# Refining a minibinder against PaaJ

A phenylalanine, with a glycine and a serine following it, marked one edge of the site in this study. The target was PaaJ, a phenylacetate-CoA oxygenase subunit from Flavobacteriales, or possibly one domain of it. The binder was a 63-residue miniprotein. All structures and outcomes here came from computer prediction, and none from the bench.

Target sequence: MVSTNLNEKEIWGWMTEVPDPEIPIINLVELGVIRAVNLKGNAVEIIITPTYTGCPAKQLFVDLISEKLVEKGINDFEVISRIHPVWTTDWLSEETKAKLLKDGISPPTVHNKKIICPHCKSYNTVLASQFGSTPCQSLYKCLECLEPFNYFKCL

Starting binder: PSEYDIYEEQFKIYYEFFKEKVKKTGNKEELRERYIEELYKNYGRRMPPSELYRLLRKFFFRA

A model of the two together, with the target as the first chain:
Amino acid sequence: MVSTNLNEKEIWGWMTEVPDPEIPIINLVELGVIRAVNLKGNAVEIIITPTYTGCPAKQLFVDLISEKLVEKGINDFEVISRIHPVWTTDWLSEETKAKLLKDGISPPTVHNKKIICPHCKSYNTVLASQFGSTPCQSLYKCLECLEPFNYFKCL
Amino acid sequence: PSEYDIYEEQFKIYYEFFKEKVKKTGNKEELRERYIEELYKNYGRRMPPSELYRLLRKFFFRA
């Protein structure tokens, strides 16, 4: 039985083993979805904020986190979704943005900044479609290398 | 329009990029394989395999 020796650091470590199902090179801690880990007696409480409201991914995150906790021997837990403060791309570290760029996804940038092509690093890019391969992304065209790419939308 | 109609428009956009790039570089078969791999990576979990293959055939396979 592992529940009698729980600590928050270990549980945070397990959360880094849960990849985002749509962008598996980053995990739910890096994505900023995991907001808090609380120990309540012998029970574990995980606070999450989904990337946007109404996203069907909320239940998917709950399921993936729950499966990880059960895998690690924790059966007394609750995964609580909280909307406030709303999820923001400001919670993504520069390291996480570099992982996105390496995976061919242009990372979110500050307002009014040009979108970088992840293939050739040119800023000569244009919107091709408001929707990319996921709801959180747009499809862009690089005018320098003629490659399409997805942009992780700034929120 | 269905969710798959939206993805079909995105496959069409990829195909237009592919044609433009082949015209400028000439490396058609390598580019076709790379674009098919990219589309599988990005959309393989978004639709049934039969729909994915239908779109790939429509835009990237020769008759």

Each variant was built on, and compared with, the best design so far, called the reference. All changes were made in the binder.

## The first helix beside the target's Phe131

With asparagine in place of Gln10 and arginine in place of Lys24, both in the first helix, the predicted grip on the target tightened. Gln10 had hydrogen-bonded to the target's backbone at Phe131 and Gly132. The shorter Asn10 kept the Phe131 bond, bonded to Ser129 and packed against Leu139, while Arg24 lay on the target's Leu146 as the lysine had. Asparagine's fit seemed the likelier cause, though the changes came together. Both were carried into the new reference.

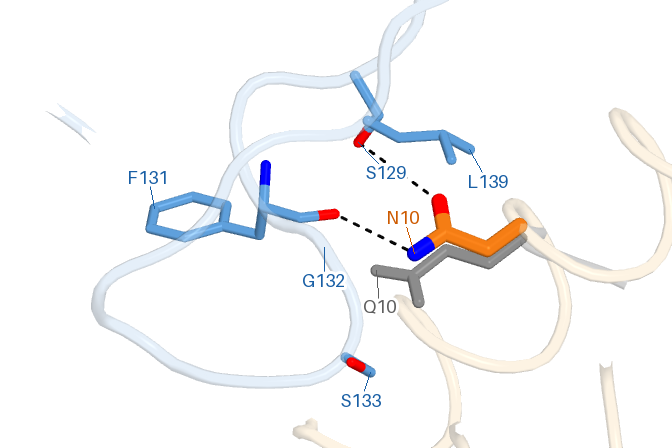
Asparagine in place of Gln10 near Ser129, Phe131 and Leu139, with the old side chain gray, the new one orange and target residues blue. In every panel, a dashed line is a polar contact in that particular model; only those that persist from model to model count as bonds in the text.

## Around the target's Glu147 and Pro21

With tyrosine in place of Arg34, in the second helix, the binder appeared in the model to bind just as tightly. A salt bridge to the target's Glu147 gave way to packing against the same residue, and the binder's Tyr35 moved its hydrogen bond from the target's Leu146 backbone to Glu147. These contacts may have offset the lost charge pair. The reference stayed.

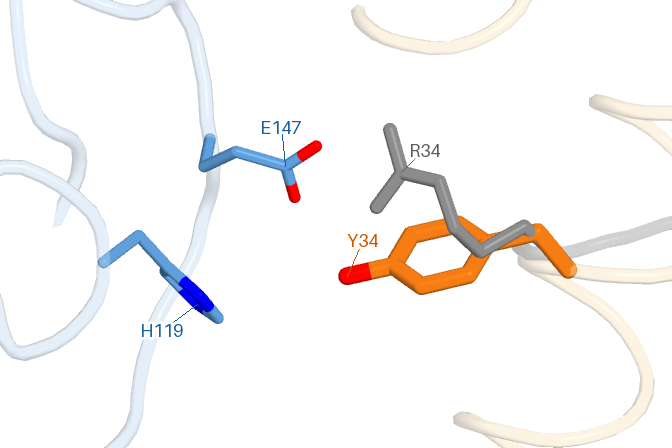
Tyrosine in place of Arg34, with the target's His119 and Glu147.

Lysine in place of Arg45, in a binder loop, amounted to a neutral change in the prediction and was not kept. Arginine had packed on the target's Pro21 and hydrogen-bonded to its backbone, whereas lysine only grazed it. That contact apparently contributed little.

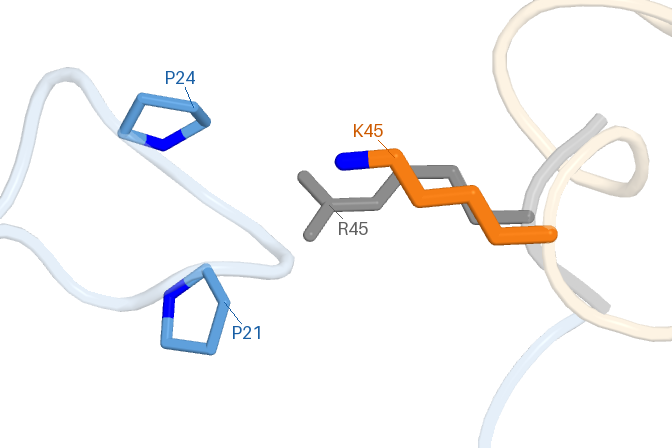
Lysine in place of Arg45, with the target's Pro21 and Pro24.

Leucine in place of Phe17, in the first helix, was expected to improve binding. The ring had rested on the target's Lys141 and Pro148; leucine kept both and also touched Leu146. A smaller, branched side chain probably fitted this patch better than a flat ring. Leu17 joined the reference.

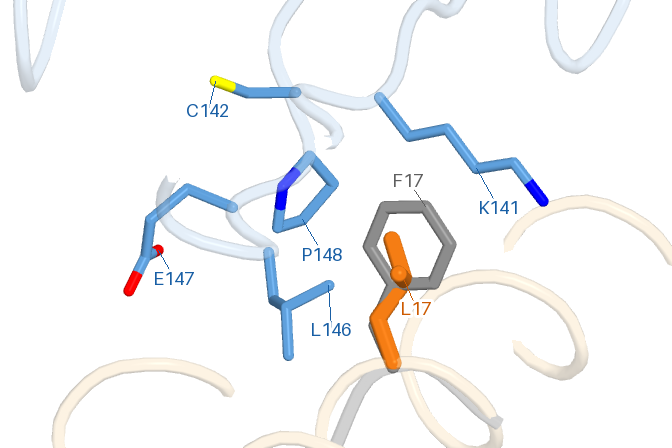
Leucine in place of Phe17, among the target's Lys141, Leu146 and Pro148.

## The second helix and the binder's loops

The variant with arginine in place of Lys41 and glutamate in place of Asn42, both in the second helix, performed on par with the reference in the model. Lysine's salt bridge and backbone hydrogen bond to the target's Asp103 disappeared, but Glu42 bonded to the target's Ser133 and Asn150, which asparagine had only brushed. Loss and gain may have cancelled, and neither change was kept.

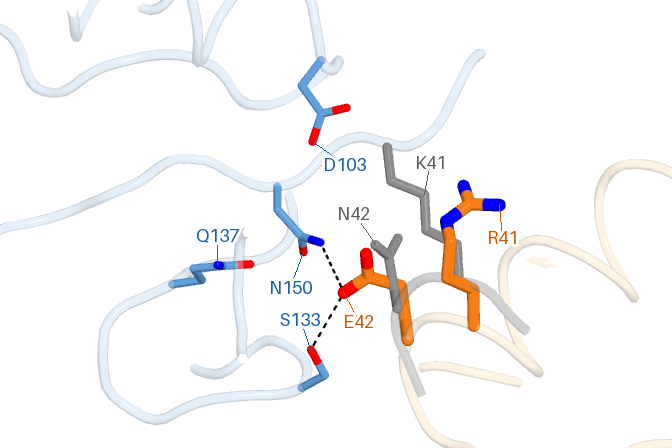
Arginine in place of Lys41 and glutamate in place of Asn42, with the target's Asp103, Ser133 and Asn150.

With aspartate in place of Asn27, the computed grip neither tightened nor loosened. Neither side chain at this loop position made lasting contact with the target, and the reference stood.

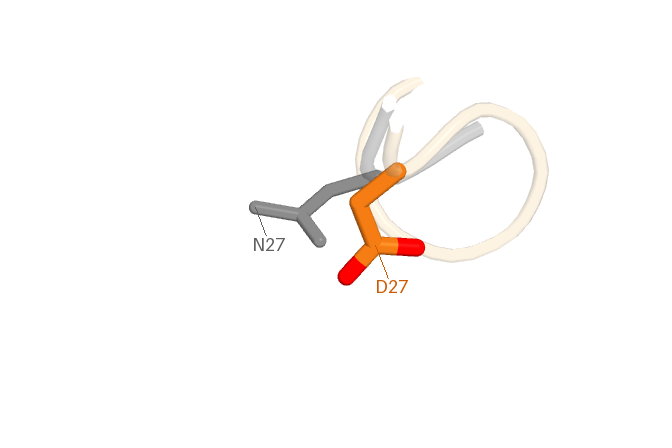
Aspartate in place of Asn27, with no target residue near enough to draw.

With leucine in place of Ile13 in the first helix and methionine in place of Arg46 in a loop, the binder was predicted to bind less tightly. Leu13 still packed on the target's Leu139 but lost Ala128. Uncharged methionine gave up arginine's salt bridge to the target's Glu22 and its hydrogen bond to the Ser133 backbone. Either loss could have mattered, and the pair was dropped.

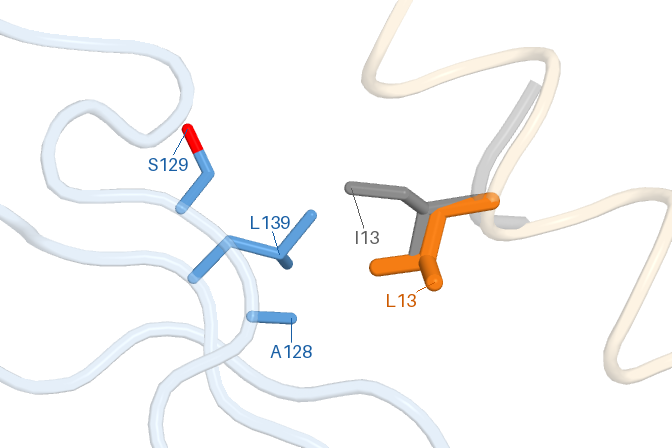
Leucine in place of Ile13, with the target's Ala128, Ser129 and Leu139.

Arginine in place of Glu30, in the second helix, was computed to be neutral and was set aside. The charge was reversed, but neither residue had a steady partner on the target.

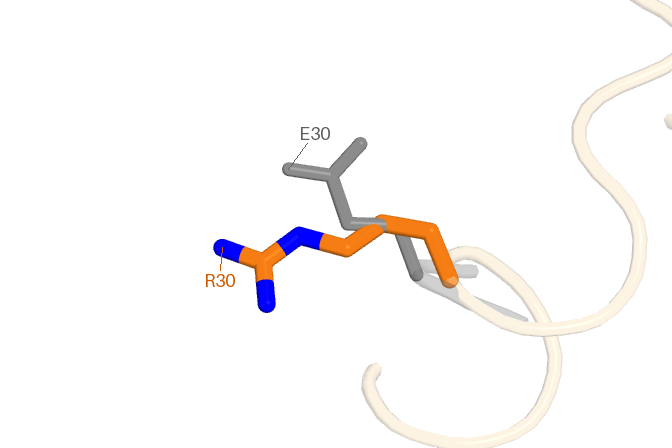
Arginine in place of Glu30, with no target residue close by.

## The first helix across the target's Leu139 and Leu146

Leucine in place of Ile6, together with glutamate in place of Lys21, was expected to weaken binding greatly, and the pair was discarded. Ile6 had packed on the target's Phe131. Lys21 had hydrogen-bonded to the target's Cys145 backbone, lain along Leu146 and Glu147, and formed a salt bridge with Glu147. The variant could not be placed reliably, so its contacts were unknown. Repulsion between Glu21 and Glu147 was a plausible cause, though Leu6 could have contributed.

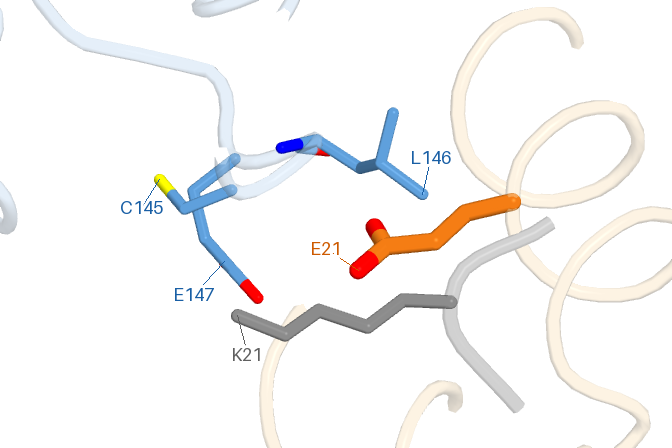
Glutamate in place of Lys21, with the target's Cys145, Leu146 and Glu147.

The variant with isoleucine in place of Asn10 and methionine in place of Tyr14 performed far worse than the reference in the model. Ile10 packed on the target's Phe131 but could not make asparagine's hydrogen bonds. Met14 kept tyrosine's contact with the target's Pro148, yet neither new residue reached Leu139. Contacts elsewhere shifted too, suggesting that the binder sat differently. Neither change was kept.

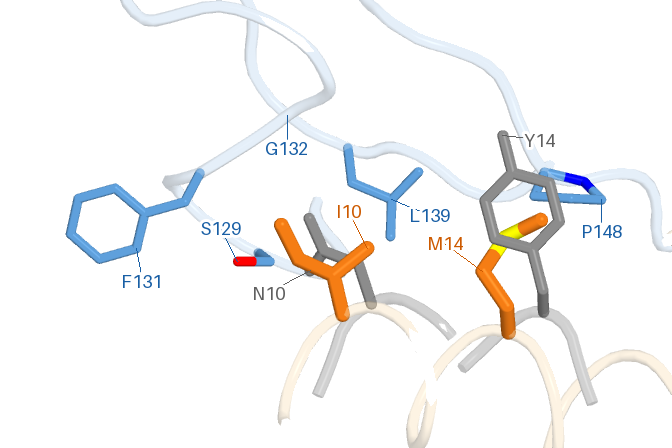
Isoleucine in place of Asn10 and methionine in place of Tyr14, with the target's Ser129, Phe131, Leu139 and Pro148.

Valine in place of Arg24 left the predicted grip about the same and was not adopted. In the current reference, arginine hydrogen-bonded to the target's Glu144 backbone and packed on Leu146. Valine hardly reached Leu146, and the binder's Glu20 lost touch with it too, so these contacts seemed dispensable.

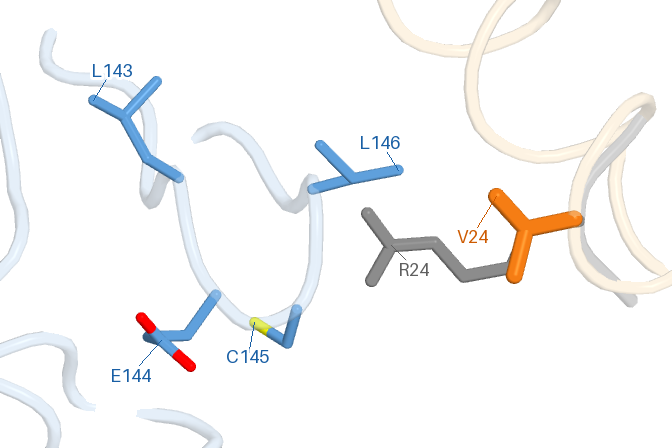
Valine in place of Arg24, beside the target's Glu144 and Leu146.

With leucine in place of Lys21 and isoleucine in place of Leu31, the modelled binder appeared to bind less tightly, and the reference stayed. Leu21 kept the packing on the target's Leu146 but lost the Cys145 hydrogen bond and the Glu147 salt bridge. Position 31, in the second helix, had no steady target contact either way. The missing amine offered the simplest explanation, although Ile31 might have acted indirectly.

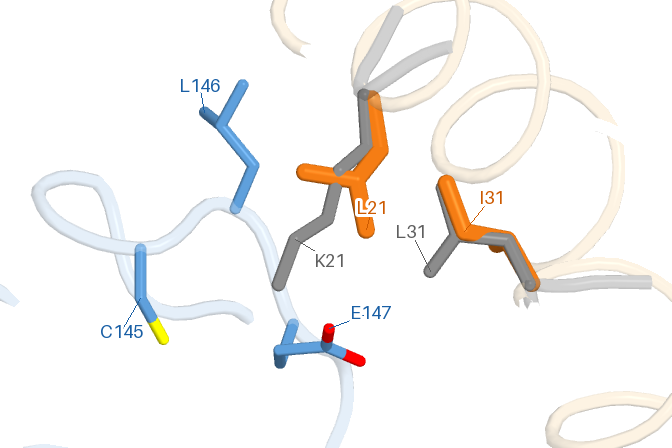
Leucine in place of Lys21 and isoleucine in place of Leu31, with the target's Cys145, Leu146 and Glu147.

Serine in place of Asn10, again with isoleucine in place of Leu31, was a predicted setback and was dropped. Serine only skimmed the target's Phe131 and Leu139 and made none of asparagine's hydrogen bonds, probably because it was too short. Ile31 again stayed clear of the target, but it was never tried alone and could not be ruled out.

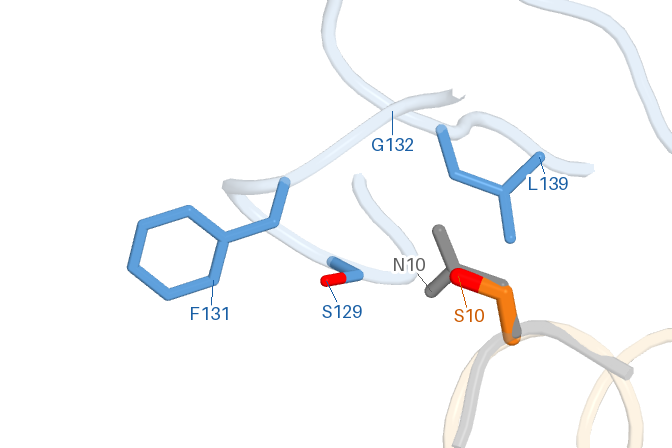
Serine in place of Asn10, with the target's Ser129, Phe131 and Leu139.

## Around the margins of the site

Lysine in place of Glu30 was expected to leave binding as it was, and was not kept. Like arginine before it, lysine found no lasting target contact there.

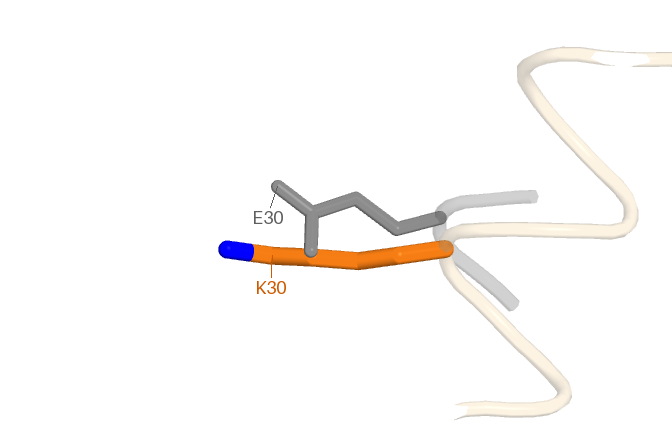
Lysine in place of Glu30, with no target residue within drawing range.

The variant with threonine in place of Ile13 performed on par with the reference in the prediction. Threonine packed on the target's Leu139 but lost Ala128, and the binder's Lys41 lost its hydrogen bond to the target's Asp103 backbone. Since Ala128 could be released without evident cost, Met46 became the likelier cause of the earlier decline with Leu13. Ile13 stayed.

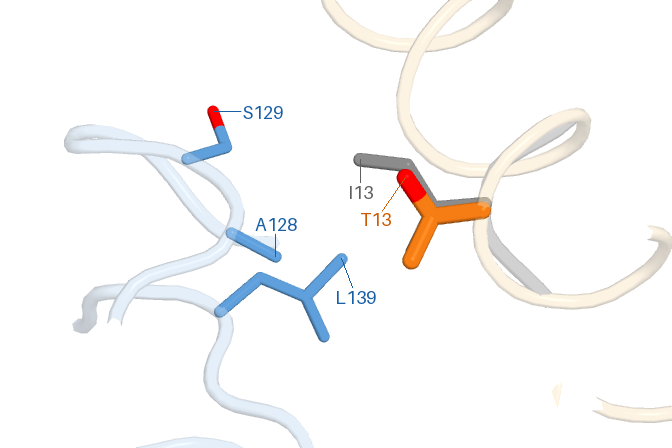
Threonine in place of Ile13, near the target's Ala128 and Leu139.

With lysine back in place of Arg24, the computed grip neither tightened nor loosened. Packing on the target's Leu146 remained, while the Glu144 backbone bond went. This suggested that Asn10 had supplied the first variant's gain. The reference retained Arg24.

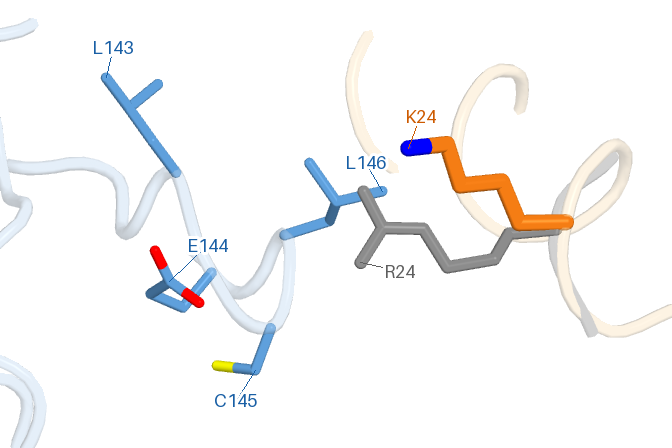
Lysine in place of Arg24, beside the target's Glu144 and Leu146.

With lysine in place of Tyr7 and glutamate in place of Lys21, the binder was predicted to bind far less tightly, and both changes were discarded. Tyr7, in the first helix, had only brushed the target's Gly132 and Ser133, whereas Lys21 had engaged Cys145, Leu146 and Glu147. Again no dependable binding arrangement emerged. Glu21 was common to both such variants, which strengthened the case for charge repulsion.

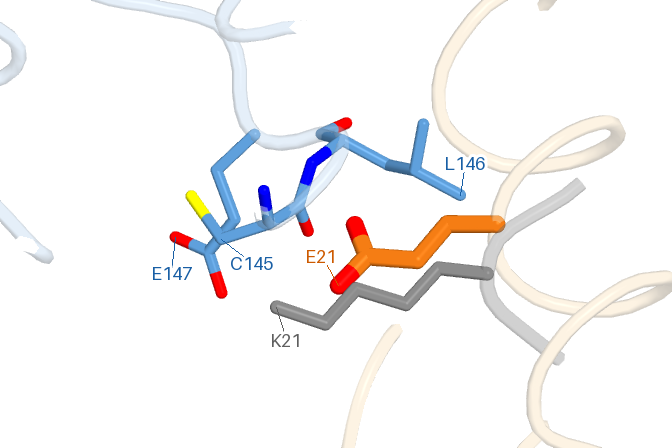
Glutamate in place of Lys21, shown with the target's Cys145 through Glu147.

Alanine in place of Tyr7 came out as a neutral change in the model and was not adopted. The faint contact with the target's Gly132 and Ser133 vanished, while the binder's Arg46 gained packing on the target's Thr134. The ring thus seemed unnecessary, further implicating Glu21 in the preceding variant.

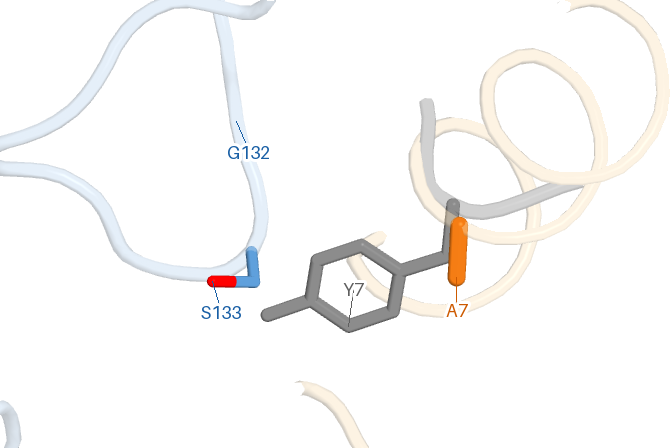
Alanine in place of Tyr7, with the target's Gly132 and Ser133.

## The second helix over the target's Pro148

Phenylalanine in place of Tyr35 was expected to improve binding, and it entered the reference. The ring still packed on the target's Glu147 and Pro148, but the hydrogen bond to the Leu146 backbone went with the hydroxyl. Contacts alone did not explain the gain. The hydroxyl had switched partners in several variants, so its bonding may not have repaid the cost of shedding water.

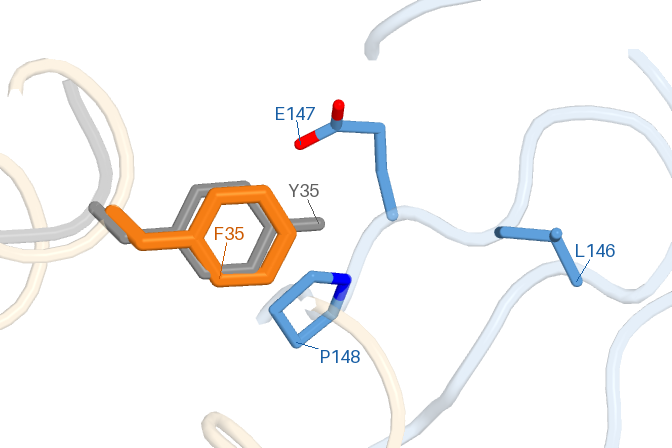
Phenylalanine in place of Tyr35, with the target's Leu146, Glu147 and Pro148.

## What the target asked of a binder

The best design carried Asn10, Leu17, Arg24 and Phe35. It had a confidently modelled interface and was predicted to bind far better than the starting binder.

Final binder: PSEYDIYEENFKIYYELFKEKVKRTGNKEELRERFIEELYKNYGRRMPPSELYRLLRKFFFRA

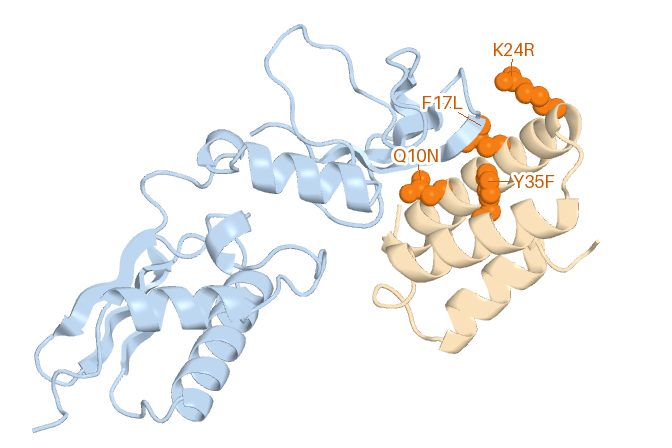
The whole final complex, with the target pale blue, the binder pale orange and side chains that differ from the start as orange spheres.

The predictions favored nonpolar packing across the target's Leu139, Leu146 and Pro148, with leucine at binder position 17, phenylalanine at 35 and probably tyrosine at 14. Around that patch they favored well-placed polar groups on the binder: asparagine at 10 for the target's Ser129 and Phe131 backbone, lysine at 21 for Cys145 and Glu147, and probably arginine at 46 for Glu22 and Ser133. Those preferences, and the one at 14, rested on paired changes. Binder positions 7, 13, 24, 27, 30, 34 and 45 tolerated the single changes tried.

The predictions argued against variants that stripped the amide from position 10 or the positive charge from 21 or 46, and especially against an acid at 21 facing the target's Glu147.